# Side-chain edits in a minibinder for rhamnulose-1-phosphate aldolase

A tryptophan near the N-terminus marks this site on rhamnulose-1-phosphate aldolase from Sodalis, along with acidic side chains and a glycine-rich loop. The binder is a 92-residue helical design that meets the site mainly through helix 3.

Target sequence: MQSLLSSWFVQGMVKATSDMWLKGWDERNGGNVSLRLTPEDVAPYRAEFNPQPRSETLSAPVPALAGSYFLVTGSGKFFRNVQLSPADSLTLLQLNEDGTGYRILWGLIAGGLPTSELATHLQSHAVRKQVTGGGDRVIMHCHATNLIALSYVLELDTARFTRELWEGSTECLVVFPDGVGIIPWMVPGTDGIGAATSEKMHAHSLVLWPFHGIFASGPSLDDAFGLIDTAEKSAEVMVKVRSMGGKKQTISRAELVALGERFGVTPMAAALDVESR

Starting binder: SDEEEDRRVRRFLRERGIGRLMRRAYRRFKRFYERGRAPPSSYLDPPSDRDSRFIYYAVRYLRHFAAKYVPLTREEIAAIARYMLRLYNREQ

Backbone model:
């Protein structure tokens, strides 16, 4: 008998949350992940759905996602413990027909609610689904240490922050050519921060919450993880470089342009147009 | 429907006079995609994950194409990417 616990998406989420914790990105109950699923993904497991699922309302409706299924991490759950009992830490939910609410079909067996950042996740999913032609399916949030550290010392500007990260490792421009969106510091868990984040998601697969963490959007758990991992690696290098007295040489604008041409990506023009520092 | 979208995309490409150019772009993208410039598939490699990743990289490539050769709207790019996915899947 094939169980929902053994599904690729539950096992994928177990692996992703465990790896995120091992990277040191998700202390305590920090971080949250959501994965958009198709009806075909979930159909083999319909017999395991709660026959009387709990319903909840959304303060910020998402009509573009009406009827969609999501696997989401639960509020207050520790990533280090998801592997111990995934059904306690995760939930499979479905948005209702007009996107004003959702039903909890599976998981959170001891009660509770999806992540307190659900509004940000769903608004970001709606935007990223639109701008990627349906490609993006994952929204991933964590407290990546060096990205946070840089938010205390770099100008909080999308072009400047992006340019710094592109220069910190050759891979970065190819992995996130659209750069990193920056929003002002905001109280988390609100409709307001969700609106600000999803606005940046129109142009960016990465959005920084200064002094707090990072959001990534990708077509898979592996891709979203890889976006954060690559950006965080560059941030770590740049923290070390700045602690050593700063750059003596760097990747030039012309070299960044050549990378984009070589790998068939168009780098964000605003980040190319700022001066290297 | 997918078939209706494919007909609209083919008509669009014909009317813009870019059908041959786009076919060459598809072949170049396919070579890039197959040579591992796309991230590795997940361990279980589910079809929905595979399709989503194809669409993602196709959209990125088409944005580069549009910036360099032929202006395309976001909606046109998405429709062409889905058309390319359906071509790719039929060829497999």
């Amino acid at each position: 008998m094939q169980s929902l616990l053994s599904s690729w998406f539950v096992q994928g989420m177990v692996k992703a949350t465990s790896d995120m914790w091992l990277k040191g990105w998700d202390e305590r109950n920090g971080g949250n992940v959501s994965l958009r699923l198709t009806p075909e993904d979930v159909a083999p497991y319909r017999a395991e759905f709660n026959p009387q699922p709990r319903s909840e309302t959304l303060s910020a409706p998402v009509p573009a996602l009406a009827g969609s299924y999501f696997l989401v991490t639960g509020s207050g759950k520790f990533f280090r413990n998801v592997q111990l009992s995934p059904a306690d830490s995760l939930t499979l939910l479905q948005l209702n027909e007009d996107g004003t609410g959702y039903r909890i079909l599976w998981g959170l067996i001891a009660g509770g609610l999806p992540t307190s950042e659900l509004a940000t996740h769903l608004q970001s999913h709606a935007v990223r689904k639109q701008v990627t032609g349906g490609g993006d399916r994952v929204i991933m949030h964590c407290h990546a240490t060096n990205l946070i550290a840089l938010s205390y010392v770099l100008e909080l500007d999308t072009a400047r922050f992006t340019r710094e990260l592109w220069e910190g490792s050759t891979e970065c421009l190819v992995v996130f050519p659209d750069g990193v969106g920056i929003i002002p510091w905001m109280v988390p868990g609100t409709d307001g921060i969700g609106a600000a984040t999803s606005e940046k998601m129109h142009a960016h697969s990465l959005v920084l919450w200064p002094f707090h963490g990072i959001f990534a959007s990708g077509p898979s758990l592996d891709d979203a993880f890889g976006l954060i991992d690559t950006a965080e690696k560059s941030a770590e290098v740049m923290v070390k470089v700045r602690s050593m007295g700063g750059k003596k040489q760097t990747i030039s604008r012309a070299e960044l342009v050549a990378l984009g041409e070589r790998f068939g990506v168009t780098p964000m023009a605003a980040a190319l147009d700022v001066e290297s520092r | 429907s997918d078939e209706e979208e494919d007909r609209r995309v083919r008509r669009f490409l014909r009317e813009r006079g870019i059908g041959r150019l786009m076919r060459r772009a598809y072949r170049r993208f396919k070579r890039f995609y197959e040579r591992g410039r796309a991230p590795p598939s997940s361990y279980l490699d589910p079809p929905s994950d595979r399709d989503s990743r194809f669409i993602y990289y196709a959209v990125r490539y088409l944005r580069h194409f549009a910036a360099k050769y032929v202006p395309l709207t976001r909606e046109e790019i998405a429709a062409i990417a889905r058309y390319m996915l359906r071509l790719y899947n039929r060829e497999q």

All structures are computed, and each outcome comes from comparing predicted interfaces, not from measurement. Each mutant is made from and compared with the working design, the best so far, which is initially the starting binder.

## 1. Asp49→Gly, Ser52→Ala, Tyr61→Pro

With Asp49→Gly, Ser52→Ala and Tyr61→Pro, the mutant is far less likely to bind, by the model, and has no reliable placement. In the working design, Asp49 forms a salt bridge with target Arg137, and Ser52 rests against target Gly135 and Arg137. Glycine and proline may destabilize helix 3, though no edit is isolated.

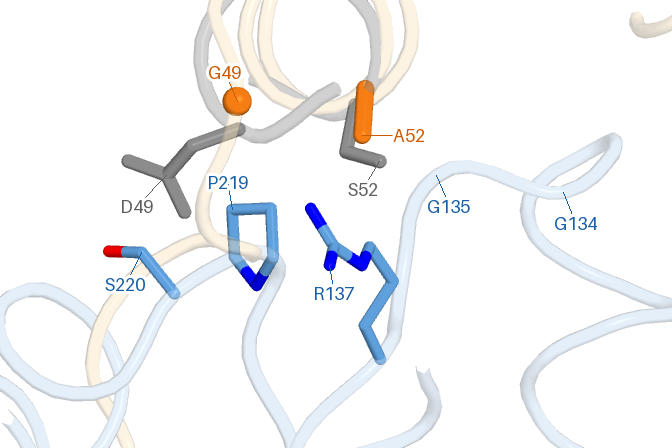
Ser52→Ala and Asp49→Gly on the earlier pose near target Gly135 and Arg137, with old side chains gray, new ones orange and target residues blue. Throughout, dashed lines are the polar contacts of just the one model drawn; a bond that most other predictions lack is treated as absent in the text.

## 2. Asp49→Glu, Arg60→Tyr, Arg82→Thr

Asp49→Glu, Arg60→Tyr and Arg82→Thr together come out far behind in the prediction, with no convincing bound arrangement. Glutamate keeps the charge at 49. Arg60 and Arg82 originally hydrogen-bond to the target backbone at Val174 and Gly133, respectively, and their replacements may not reproduce those bonds.

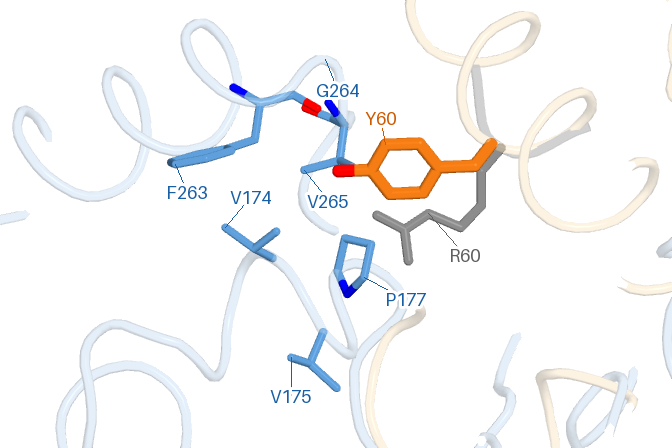
Arg60→Tyr on the earlier pose, near target Val174 and Pro177.

## 3. Phe32→Leu

Phe32→Leu is predicted to bind much more weakly. Phe32, on helix 2, only grazes target Phe263, and so faint a contact does not explain why the mutant cannot be placed confidently.

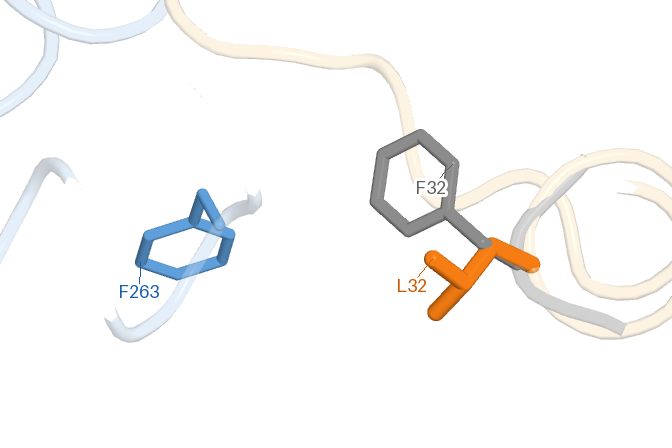
Phe32→Leu on the earlier pose, beside target Phe263.

## 4. Pro40→Arg

Pro40→Arg falls far behind in the prediction, leaving the binder's position uncertain. The loop proline hardly meets target Asp222, so the contacts offer little explanation. The starting binder remains the working design.

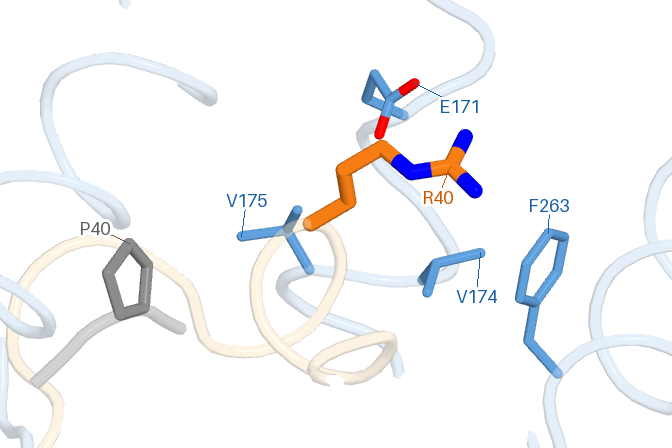
Pro40→Arg on the earlier pose, near target Glu171, Val174 and Phe263.

## 5. Asp49→Val

Asp49→Val is predicted to bind much more tightly and is carried forward. This helix 3 position gives up its salt bridge with target Arg137 and packs against target Trp8, while binder Arg60 gains contact with target Val265. A nonpolar group against the indole ring appears to be worth more here than the charge pair.

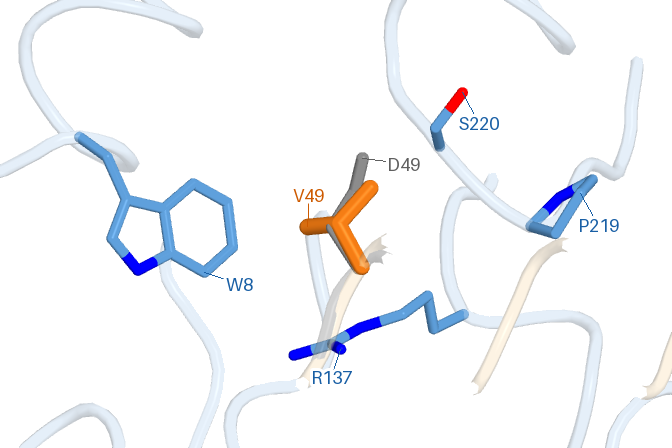
Asp49→Val with target Trp8 and Arg137.

## 6. Phe32→Leu

Phe32→Leu, now alongside Val49, comes out ahead in the prediction and joins the working design. Where phenylalanine only brushes target Arg262, leucine settles against target Phe263, and binder Arg28 gains a hydrogen bond to the backbone of target Glu261. The contrast with mutant 3 suggests that this hydrophobic fit helps only once Val49 steadies the interface.

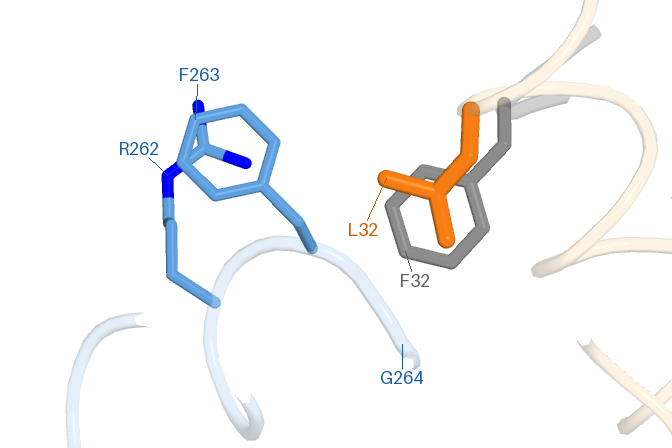
Phe32→Leu with target Arg262 and Phe263.

## 7. Arg28→Gln, Arg37→Met, Ile55→Thr

Arg28→Gln, Arg37→Met and Ile55→Thr leave the prediction about level and are not kept. Gln28 loses the bond to target Glu261, Met37 stays at the margin of target Phe263, and Thr55 preserves the packing against target Gly133 and Gly135. The Arg28 bond seems dispensable, unless another edit offsets its loss.

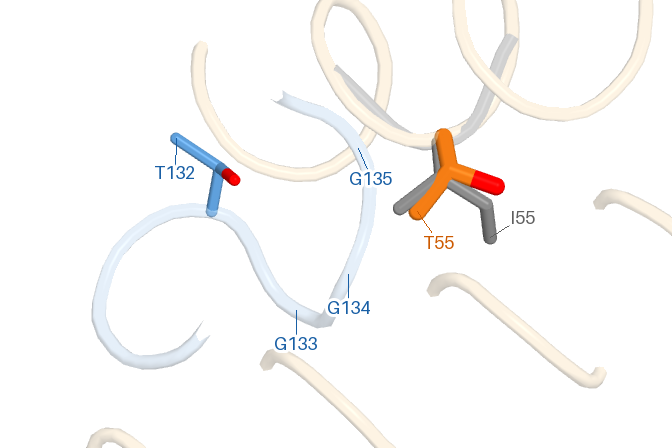
Ile55→Thr beside target Gly133 and Gly135.

## 8. Arg53→Ser, Arg60→Pro, Tyr61→Pro

By the model, Arg53→Ser, Arg60→Pro and Tyr61→Pro make binding far less likely, and no dependable complex emerges. The edits remove the side chains that pair with target Asp223, bond to target Val174 and cover target Gly264. Adjacent prolines, lacking backbone amide hydrogens, probably also break helix 3.

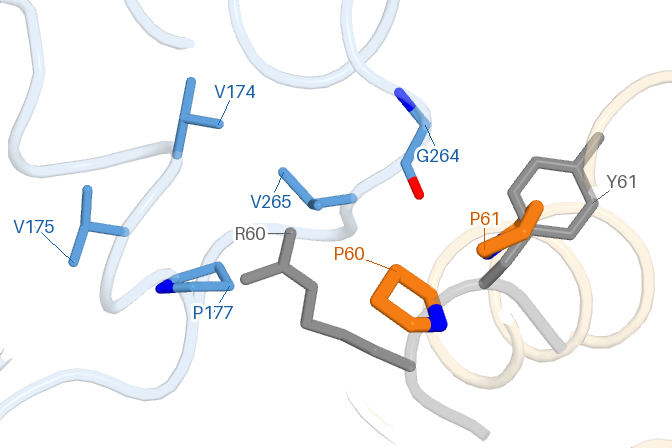
Arg60→Pro and Tyr61→Pro on the earlier pose, near target Val174 and Gly264.

## 9. Tyr61→His

The Tyr61→His mutant is predicted to bind more weakly. Tyrosine lies against target Gly264, which histidine scarcely reaches. Glycine leaves its backbone exposed, and the larger ring probably covers it better.

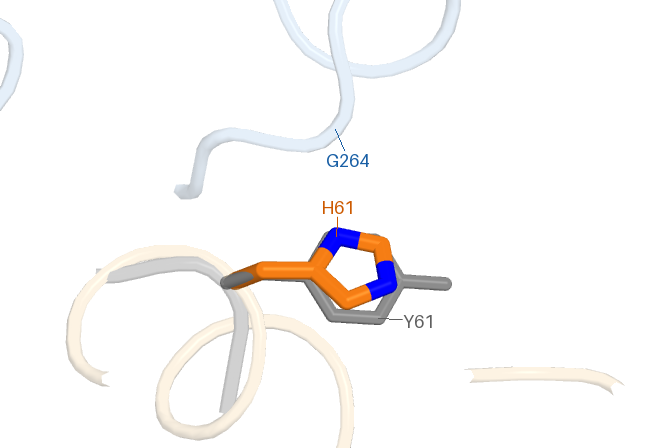
Tyr61→His beside target Gly264.

## 10. Ile55→Met, Val59→Leu, Arg82→Tyr

Ile55→Met, Val59→Leu and Arg82→Tyr come out behind in the prediction. Met55 loosens from target Gly133 and Gly135, while Leu59 still meets target Thr132 and Tyr82 bonds to the Gly133 backbone. Binder Ser52 loses its hydrogen bond to target Arg137, and binder Arg74 leaves target Val131. The new shapes may fit this loop less closely, but their effects cannot be separated.

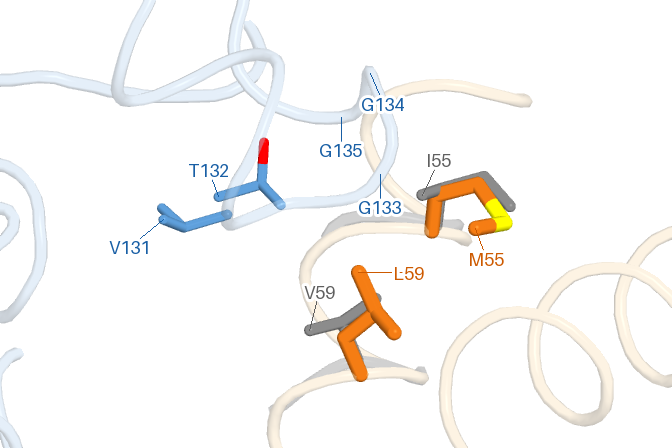
Ile55→Met and Val59→Leu along target Val131 to Gly135.

## 11. Pro40→Arg

Pro40→Arg, now with Val49 and Leu32, is predicted to bind about as tightly and is not kept. Neither side chain holds a lasting target contact. Unlike the starting binder, this design tolerates the edit, perhaps because it is better anchored elsewhere.

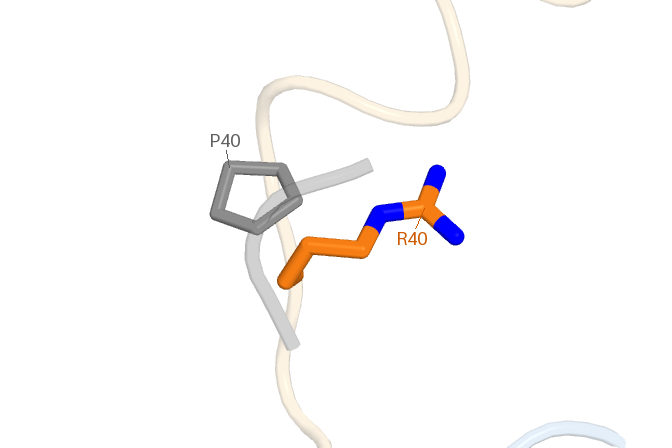
Pro40→Arg, with no target residue close enough to draw.

## 12. Arg60→His

With Arg60→His, predicted binding is much weaker. Arginine bonds to the backbone of target Val174 and lies against Val265, whereas histidine merely skims target Pro177, Asp178 and Gly264. Binder Ser52 also loses its bond to target Arg137, and binder Tyr56 parts from target Thr132. The position seems to need arginine's reach and hydrogen-bond donors.

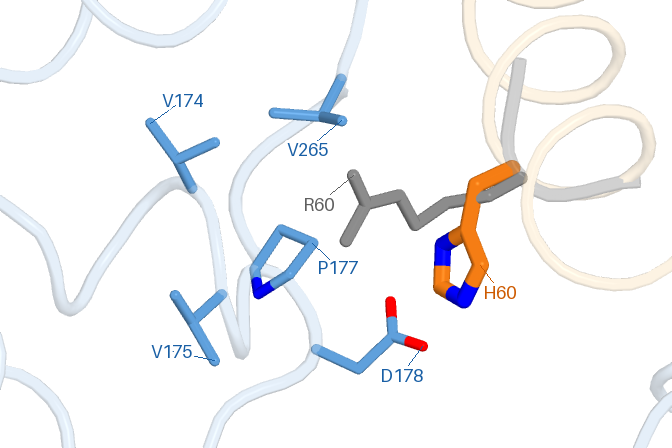
Arg60→His among target Val174, Pro177, Asp178 and Val265.

## 13. Arg37→Tyr

Arg37→Tyr comes out about even in the prediction, so the working design stands. Arginine hardly engages the target from helix 2, while tyrosine bonds to the backbone of target Phe263 and Gly264 and leans on Phe263 and Val265. Binder Arg35 also no longer crowds the like-charged target Arg262. Loss of the bond from binder Ser52 to target Arg137 may cancel these gains.

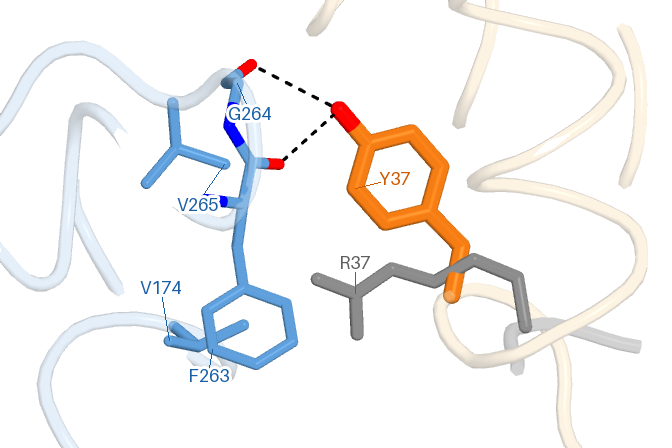
Arg37→Tyr with target Phe263, Gly264 and Val265.

## 14. Pro46→Trp, Arg60→Leu, His64→Asn

The mutant carrying Pro46→Trp, Arg60→Leu and His64→Asn is far less likely to bind, by the model. Trp46 still meets target Trp8, and Asn64 retains contact with target Gly264 through Thr266. Leu60 has no stable partner, and helix 2 loses its contacts with target Glu261 and Phe263. Given mutant 12, removing Arg60 is the likeliest cause.

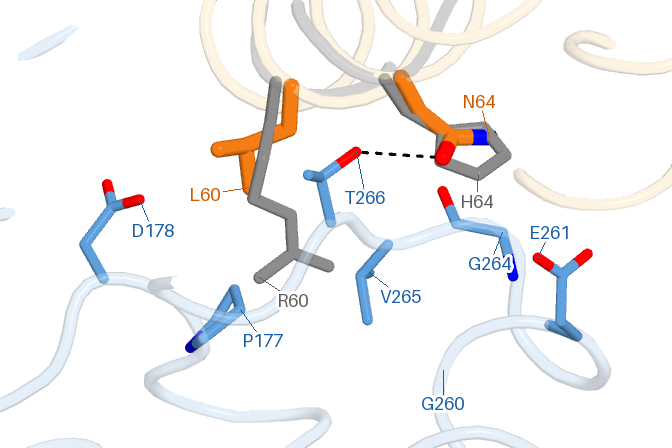
His64→Asn and Arg60→Leu near target Pro177, Val265 and Thr266.

## 15. Arg37→Tyr, Pro40→Arg, Leu85→Asn

Combining Arg37→Tyr, Pro40→Arg and Leu85→Asn gives a mutant predicted to bind more tightly, and all three are carried forward. Position 40, previously unengaged, forms a salt bridge with target Asp222, and binder Arg82 gains a bond to the backbone of target Gly133. Tyr37 only grazes target Val174, and position 85 has no steady contact before or after. The salt bridge plausibly helps, but Tyr37 and Arg40 are each neutral alone, so the gain may depend on their combination or on Asn85.

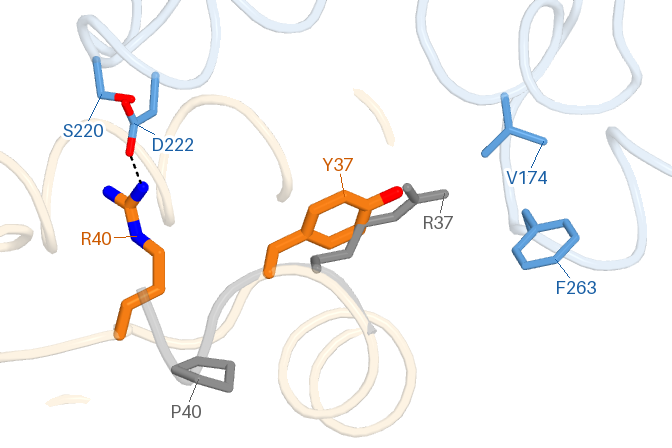
Pro40→Arg and Arg37→Tyr with target Asp222, Val174 and Phe263.

## 16. Lys68→Arg

Lys68→Arg makes essentially no difference to predicted binding and is set aside. Both helix 3 side chains form a salt bridge with target Glu261, and arginine adds some packing. Either positive group appears to serve.

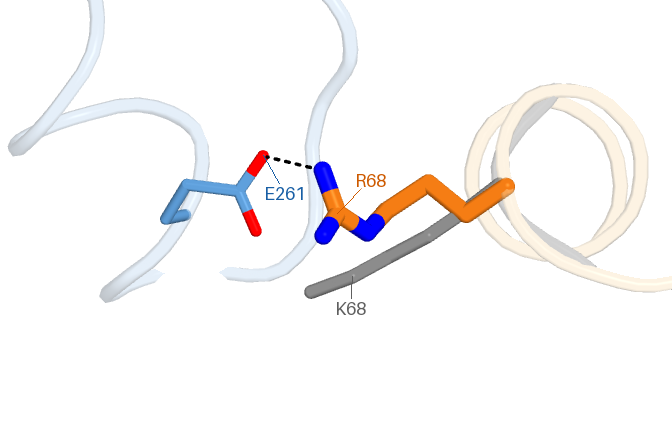
Lys68→Arg facing target Glu261.

## 17. Tyr43→Asp, Arg53→Leu, Ile55→Ser

Tyr43→Asp, Arg53→Leu and Ile55→Ser put the mutant far behind in the prediction. Asp43 gives up light contact with target Trp8 and Gln11, Leu53 keeps target Pro219 but cannot pair with Asp223, and Ser55 scarcely meets the glycine-rich loop. Binder Arg40 also leaves target Asp222, and binder His64 loses its bond to target Val265. The lost charge pairs and looser packing probably both contribute.

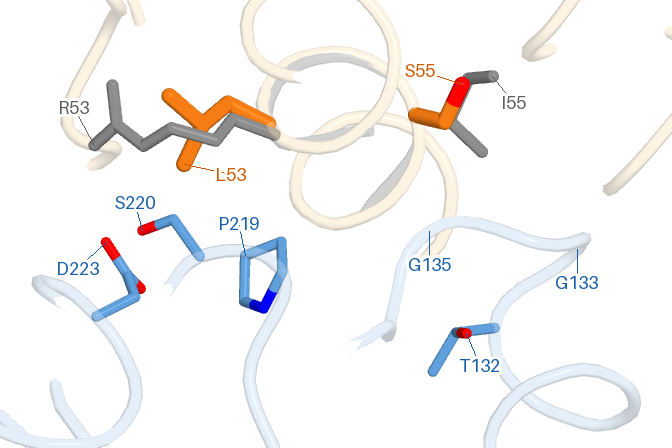
Arg53→Leu and Ile55→Ser near target Gly135, Pro219 and Asp223.

## What the target wants from a binder

The best design is mutant 15, which carries Phe32→Leu, Arg37→Tyr, Pro40→Arg, Asp49→Val and Leu85→Asn and comes out far ahead of the start in the prediction.

Final binder: SDEEEDRRVRRFLRERGIGRLMRRAYRRFKRLYERGYAPRSSYLDPPSVRDSRFIYYAVRYLRHFAAKYVPLTREEIAAIARYMNRLYNREQ

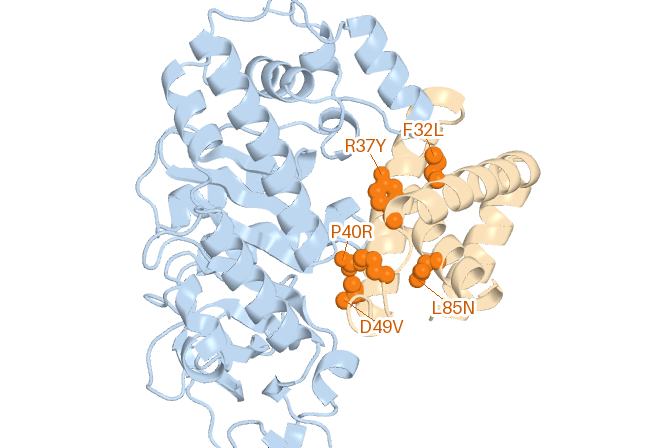
The final complex, with the target pale blue, the binder pale orange and side chains that differ from the start as orange spheres.

The predictions favor an intact helix 3 as the core of the interface. Single edits support valine at 49 against target Trp8, arginine at 60 reaching the backbone of target Val174, and tyrosine at 61 over target Gly264. With Val49 present, leucine at 32 suits target Phe263. Either lysine or arginine at 68 complements target Glu261.

Combined edits give less certain support to arginines at 40 and 53, facing target Asp222 and Asp223, and to a β-branched side chain at 55, isoleucine or threonine, against the glycine-rich loop.

The predictions disfavor aspartate at 49, histidine at 61, every tested replacement of Arg60, and the mutants that put proline in helix 3. Positions 32 and 40 are best judged in context, since the same edit fares differently as the rest of the binder changes.